The target is a putative pterin-4-alpha-carbinolamine dehydratase.

Target sequence: MSLADNKCIPCRGGVPPLTESQAMNLLGQLDSSWELTNSATHLQRSYLFKNFVHAMDFANKLADVAEEEGHHPELHIGWGKCTVDLWTHKINGLTESDFFLAAKSDRVLEIVRSATEGIQP

Starting binder, a nanobody numbered sequentially along its chain: QLQLVESGGGLVQAGGSLRLSCTASGSTVGMGWFRQGPGKEREFVAYINLDLGEIYYADSVKGRFTISRDNAKNTLYLQMNSLKSEDTAVYYCAARPSSSSRSGFVWGKGTRVTVSS

A model of the two together, with the target as the first chain:
Amino acid sequence: MSLADNKCIPCRGGVPPLTESQAMNLLGQLDSSWELTNSATHLQRSYLFKNFVHAMDFANKLADVAEEEGHHPELHIGWGKCTVDLWTHKINGLTESDFFLAAKSDRVLEIVRSATEGIQP
Amino acid sequence: QLQLVESGGGLVQAGGSLRLSCTASGSTVGMGWFRQGPGKEREFVAYINLDLGEIYYADSVKGRFTISRDNAKNTLYLQMNSLKSEDTAVYYCAARPSSSSRSGFVWGKGTRVTVSS
Repeated sequence: MSLADNKCIPCRGGVPPLTESQAMNLLGQLDSSWELTNSATHLQRSYLFKNFVHAMDFANKLADVAEEEGHHPELHIGWGKCTVDLWTHKINGLTESDFFLAAKSDRVLEIVRSATEGIQP
Repeated sequence: QLQLVESGGGLVQAGGSLRLSCTASGSTVGMGWFRQGPGKEREFVAYINLDLGEIYYADSVKGRFTISRDNAKNTLYLQMNSLKSEDTAVYYCAARPSSSSRSGFVWGKGTRVTVSS
């Protein structure tokens, strides 16, 4: 079962964040462009696009997934770029849902590239 | 394809030291070590994020193991000191290639470390 096949689960607080070991194991199941940041409290990937409109299209499609899952990234969007920053705010750290949404974000990229480019990842 | 070649495993007495090496055939954004002990699942040991310069260790090896890299040789090292019988495992080099890869990590074949009491 791929990480992207899992449902994000709301954090109720009071649970410890994933350990560095746990986060590293999950990172190994994601595209190599994902990385742990902020001393392993955040999970981040920057996606590159040909222009601002393509970056916005990706962001809007990811927003639909985030709304459905009830788990939301922070997005930084610029010309030809969308940076997806994930963490679970209630515990100021990482949960499995951050990794599930990261994998779903990669599936959104595949959809956007197939519809608009068909060239490269 | 990115390939990883490991060396340095062997038999060592408890309290001793070993140095593992791993040479990568291509560009990476991160490299590290995992290990798999007898009857256990593969577990994280140490990792370097080359873009950010951050280094992570499993709690069980902190203070005893040191990860480092020779950028010119594209070679990763794991200096293992104060070895314990619990450190007995096959040690795998792992790398995140610079080009996007859905597998996440590329893995070496592993090098066996046996710590005798």

All structures and binding effects described here come from computation, not from measurement.

## Step 1

What does L52I + G104S + F105P do to the starting binder?

Result: Computed binding goes down sharply, and the starting design remains the parent sequence. Originally, binder L52 rests on target T37, binder F105 lies against target G28, and binder G104 grazes target G28, L30 and S32. The variant cannot be placed reliably on the target, so its contacts offer no explanation, and no single mutation can be blamed.

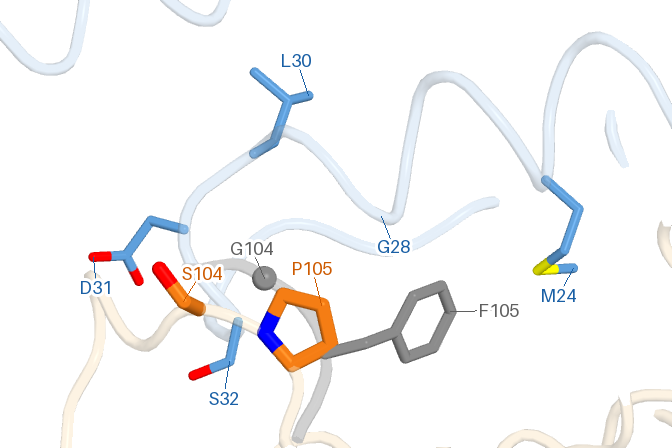
G104S + F105P laid onto the earlier pose, with old side chains gray, new ones orange, and target M24, G28, L30 and S32 blue. Throughout, dashed lines are the polar contacts of just the one model drawn; only those that persist from model to model count as bonds in the text.

## Step 2

How does the binder respond to S100P?

Result: The predicted effect is positive, and S100P joins the parent sequence. Binder S100 hydrogen-bonds to target D31, whereas proline makes no lasting contact. Its neighbors rearrange: binder S101 now bonds to target D31 and S33, and binder R102 replaces S99 and S101 in bonding to target S32. Proline may help indirectly, by stiffening the loop in a suitable shape.

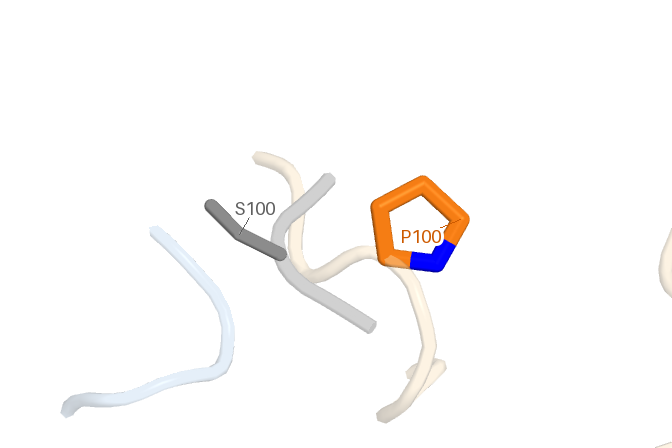
S100P, with the old binder laid onto the new pose and no target residue near enough to draw.

## Step 3

What happens with Y47L + Y56I + R102W?

Result: The variant ranks far lower and is dropped. In the parent sequence, binder Y47 and Y56 both lean on target M24, and the backbone of binder R102 bonds to target S32. No dependable pose emerges for the variant. Losing aromatic cover over the methionine could matter, but so could adding a bulky tryptophan.

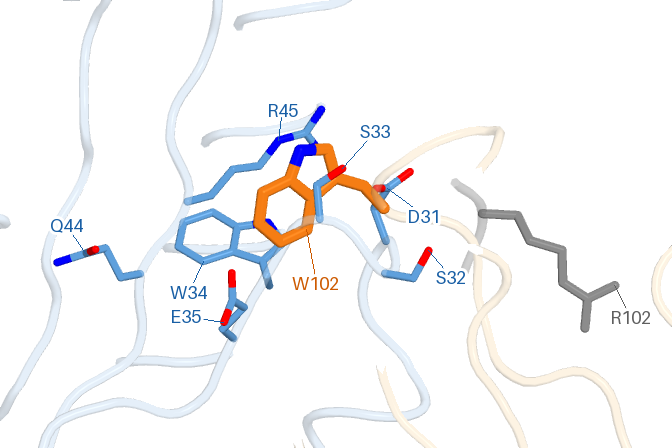
R102W laid onto the earlier pose, near target D31, S32, S33 and W34.

## Step 4

How does N49V + R96K fare?

Result: By the model, this variant is much less likely to bind, so the parent sequence stays. Valine cannot make the hydrogen bond from binder N49 to target E35. Binder R96 bonds to the backbone of target L27, L30, D31 and W34, while lysine reaches only that of S32 and W34. Arginine's broad, branched tip probably suits this loop better, though the two mutations are not tested separately.

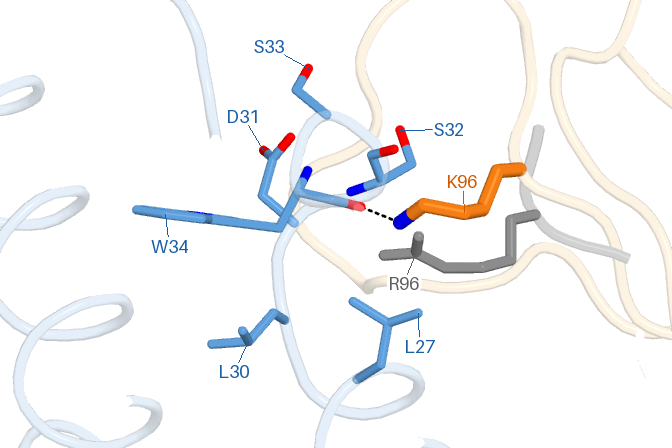
R96K beside target L27, L30, D31, S32 and W34.

## Step 5

What is the effect of V29Q?

Result: Computed binding is about the same, and the mutation is not kept. Binder V29 sits against target S32, while glutamine only brushes target S32, S33 and E35. Nearby, binder S103 and G104 gain hydrogen bonds to the target backbone, and S103 loses its packing against target L30. These changes may cancel out.

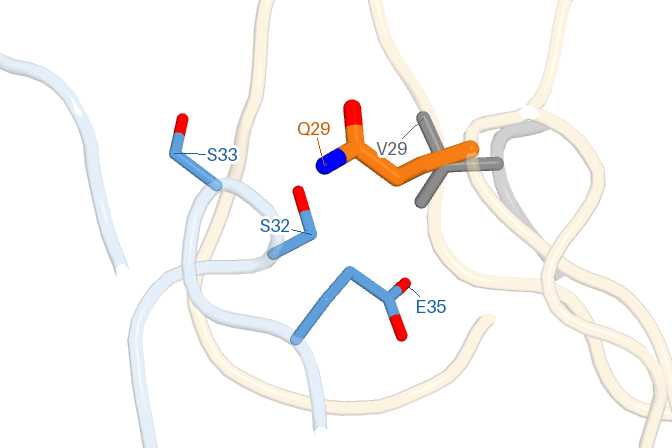
V29Q next to target S32, S33 and E35.

## Step 6

Where does E54H + Y56F rank?

Result: It ranks about level with the parent sequence, which is retained. Histidine gives up the hydrogen bond from binder E54 to the backbone of target S39. Phenylalanine keeps the tyrosine's packing against target E20, M24 and A40 and adds L36, suggesting that the ring can cover this patch without a hydroxyl.

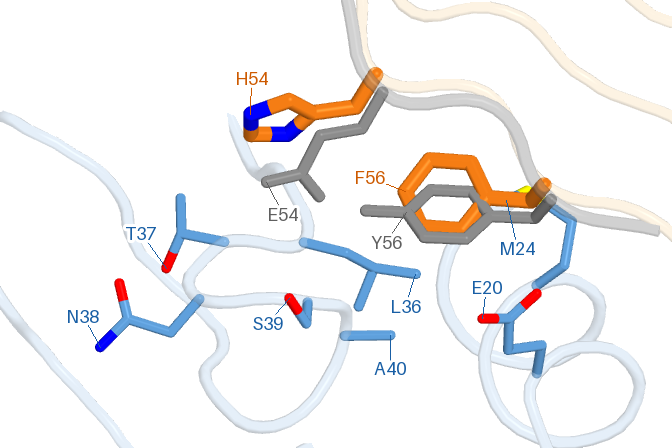
E54H + Y56F with target E20, M24, L36, S39 and A40.

## Step 7

What follows from D51N + P97A + S103I?

Result: The combination is computed to be favorable, and all three mutations are carried forward. Binder D51 puts a negative charge near target E35, and asparagine replaces that repulsion with a hydrogen bond. This is a plausible source of the gain, although it is not isolated. Binder A97 keeps the backbone bond to target S32, and binder I103 still rests on target L30. Binder G104 shifts its backbone bond from target G28 to L30.

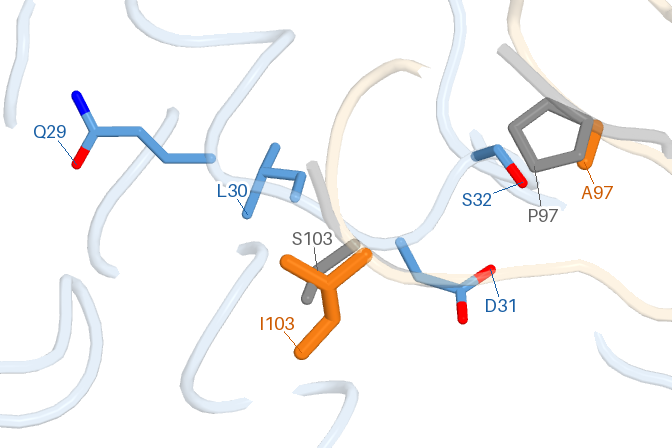
P97A + S103I alongside target Q29, L30, D31 and S32.

## Step 8

Does Y47M + N49H + L52K help or hurt?

Result: Computed binding goes down, and the parent sequence stands. Methionine preserves the contact of binder Y47 with target M24. However, histidine merely rests against target E35, where binder N49 hydrogen-bonds to both E35 and the backbone of target L36. Lysine also loses the contact of binder L52 with target T37. A looser hold on this target strand may explain the decline.

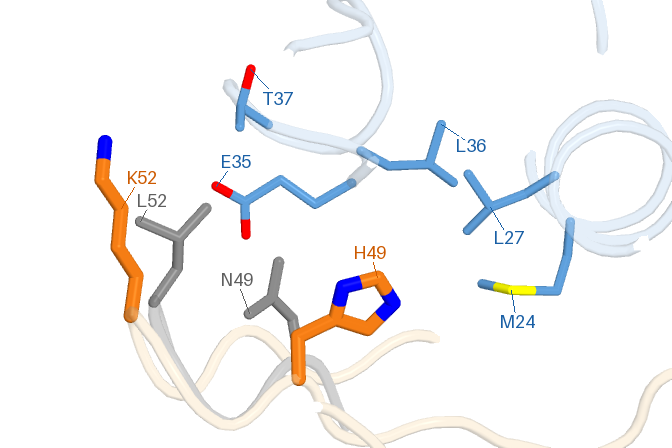
N49H + L52K facing target E35, L36 and T37.

## Step 9

What does V29R + N51R change?

Result: The variant ranks higher and becomes the parent sequence. Binder V29 hardly reaches target S32 at this stage, but arginine bonds to that residue's backbone and lies along target S33. At binder position 51, a hydrogen bond to target E35 becomes a salt bridge. Together with step 7, this suggests that positive charge suits the spot opposite E35, though either arginine could carry the gain.

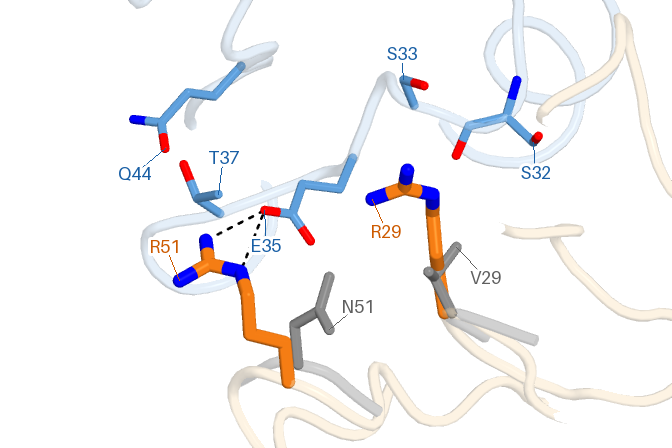
V29R + N51R near target S32, S33 and E35.

## Step 10

How does G104N affect the design?

Result: The predicted effect is strongly negative, so glycine stays. Binder G104 bonds backbone to backbone with target L30. Asparagine bonds to the backbone of target L27 and L30 and presses on G28 and S32, but binder R51 loses its salt bridge to target E35 as binder R29 gains one. A side chain here may nudge the whole binder out of position, despite the added local contacts.

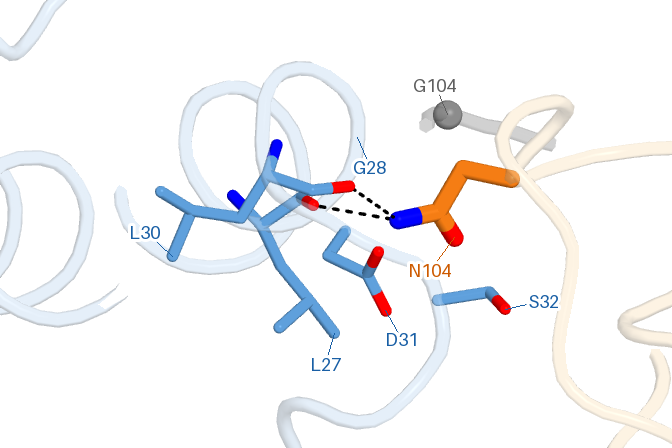
G104N among target L27, G28, L30 and S32.

## Step 11

What comes of Y56N?

Result: The predicted effect is roughly neutral, and the parent sequence keeps tyrosine. Binder Y56 covers target E20, L36, S39 and A40 and bonds to the L36 backbone. Asparagine instead hydrogen-bonds to target E20 and touches target M24. This position apparently accepts a smaller polar side chain in place of a ring.

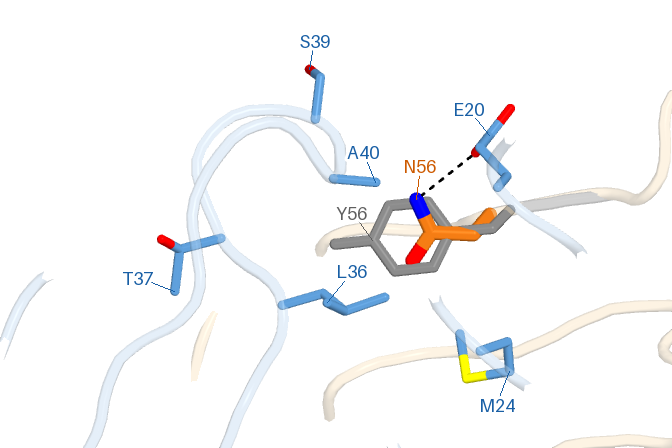
Y56N with target E20, M24, L36, S39 and A40.

## Step 12

How does N49R + S101W compare with the parent sequence?

Result: It is computed to be highly unfavorable and is set aside. Binder position 49 trades its hydrogen bond to target E35 for a salt bridge, but binder R51 loses its own, so the arginines may compete. Tryptophan reaches target L109 and R113, yet of the bonds from binder S101 to target D31 and S33, only a link to D31 remains, made through the binder backbone. Either mutation could be responsible.

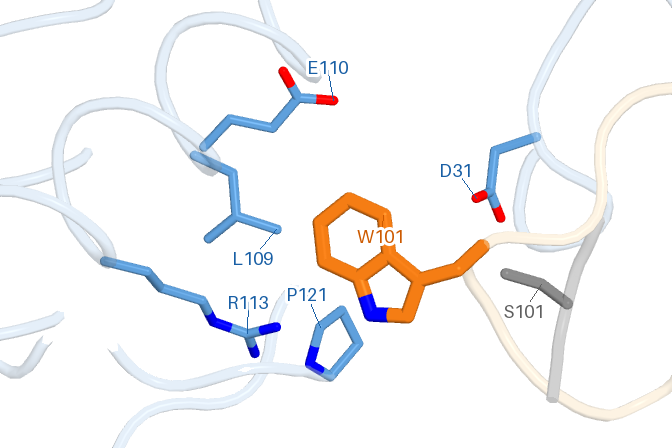
S101W, with the old binder laid onto the new pose, near target D31, L109 and R113.

## Step 13

What is the outcome of Y47D + R102Q + F105V?

Result: Computed binding falls steeply, and nothing is carried forward. Binder Y47 and F105 both contact target M24, with F105 also covering target G28, while binder R102 holds target S32 through its backbone. The variant has no trustworthy pose, so its contacts are unknown. An acid and a small valine would plausibly cover this nonpolar helix face poorly.

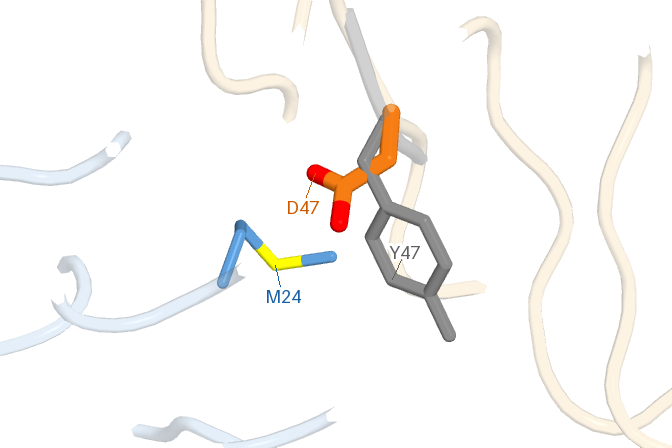
Y47D laid onto the earlier pose, beside target M24.

## Step 14

What does G104H do?

Result: The variant ranks far below the parent sequence and is discarded. Histidine lies against target G28, Q29 and L30 and bonds to the G28 backbone, in place of glycine's bond to L30. Binder S101 loses its bond to target D31, and binder R102 its bonds to target S32. As in step 10, a side chain here seems to fit only by disturbing other contacts.

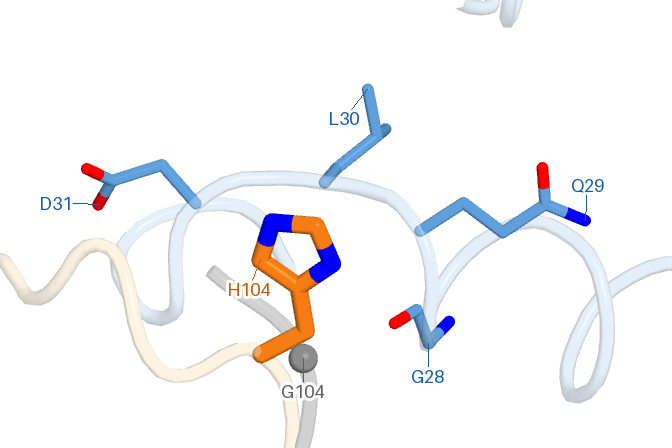
G104H next to target G28, Q29, L30 and D31.

## Step 15

How does Y47N + N49L turn out?

Result: The model makes this variant far less likely to bind, leaving the parent sequence unchanged. The pair removes the ring of binder Y47 from target M24 and replaces binder N49, which bonds to target E35, with a nonpolar side chain. Both mutations look chemically mismatched, but there is no reliable pose to confirm that reading.

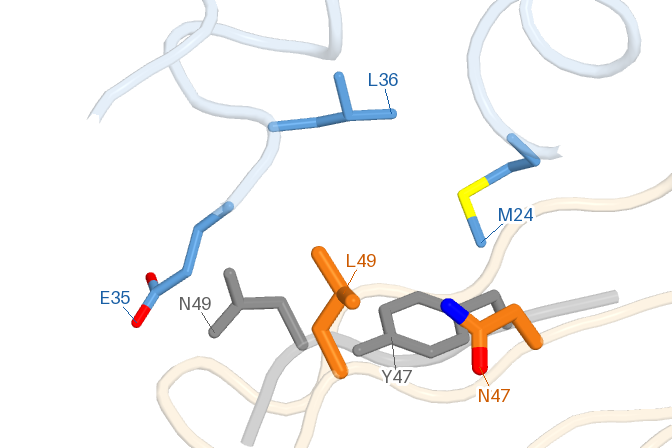
Y47N + N49L with target M24, E35 and L36.

## Step 16

What is predicted for G104S + F105Y?

Result: The predicted effect is negative, and neither mutation is kept. Serine extends glycine's bonding from the backbone of target L30 to that of L27 and G28. Tyrosine keeps phenylalanine's packing against target M24 and G28 and adds a bond to the M24 backbone. However, binder A97, S101 and R102 lose bonds to target D31 or S32. This fits crowding at position 104, although the tyrosine's share is unknown.

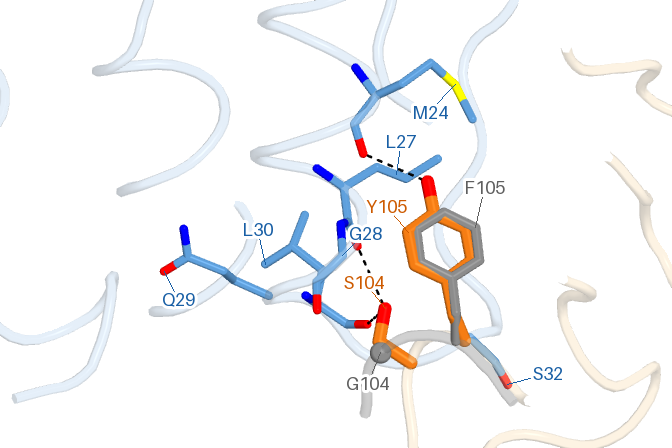
G104S + F105Y beside target M24, L27, G28 and L30.

## Step 17

Which way does R29L + R96H move the prediction?

Result: Computed binding goes down by a wide margin, so both arginines stay. Leucine loses the hold of binder R29 on target S32 and S33. Histidine still touches target L27 and S32 but makes none of the hydrogen bonds of binder R96. Along with step 4, this points to a need for arginine's reach at position 96, though neither step isolates it.

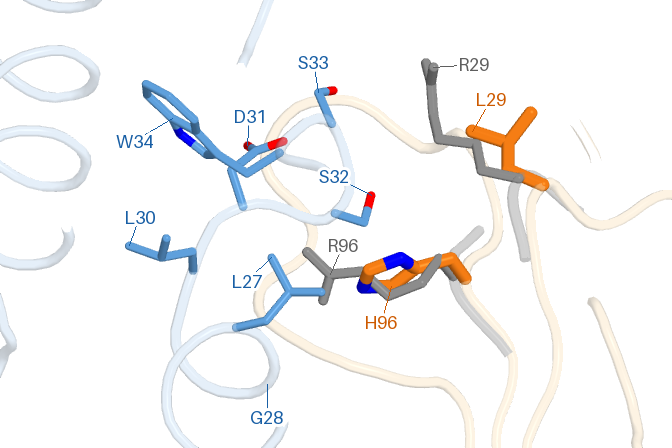
R29L + R96H with target L27, L30, D31, S32, S33 and W34.

## The final design

The best design is the parent sequence from step 9, carrying V29R + D51R + P97A + S100P + S103I. Its predicted binding ranks far above that of the starting design, and its interface is modelled with confidence.

Final sequence: QLQLVESGGGLVQAGGSLRLSCTASGSTRGMGWFRQGPGKEREFVAYINLRLGEIYYADSVKGRFTISRDNAKNTLYLQMNSLKSEDTAVYYCAARASSPSRIGFVWGKGTRVTVSS

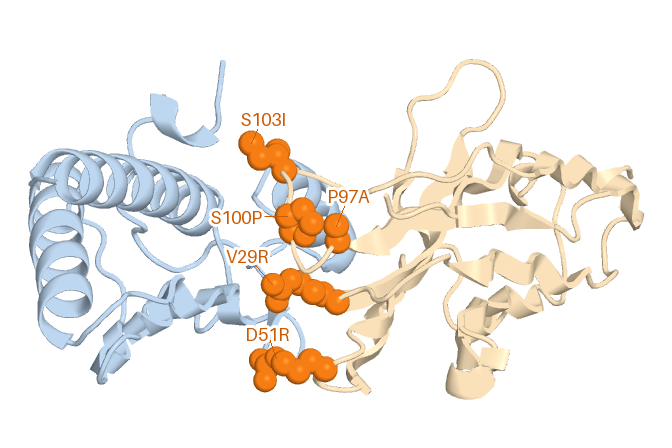
The final complex, with the target pale blue, the binder pale orange and the side chains that differ from the start as orange spheres.

## What does this target want from a binder?

Along the target loop from L30 to W34, the predictions favor hydrogen bonds, many to exposed backbone. Arginine at binder position 96 appears central, supported by serine at 101, arginine at 29 and the backbones of 97, 102 and 104. Proline is favored at 100, probably for loop shape, and glycine at 104.

Opposite target E35, they favor asparagine at binder position 49 and a positive side chain at 51. Over target M24 and G28, the best designs keep aromatic rings at binder positions 47 and 105, although these are only ever changed alongside other mutations. Positions 54 and 56 look more tolerant.

The predictions argue most directly against adding a side chain at binder position 104. Combined mutations also suggest avoiding an acid at 51, replacements for N49 or R96, and loss of the rings at 47 and 105. New contacts are no guarantee of better predicted binding when they displace existing ones.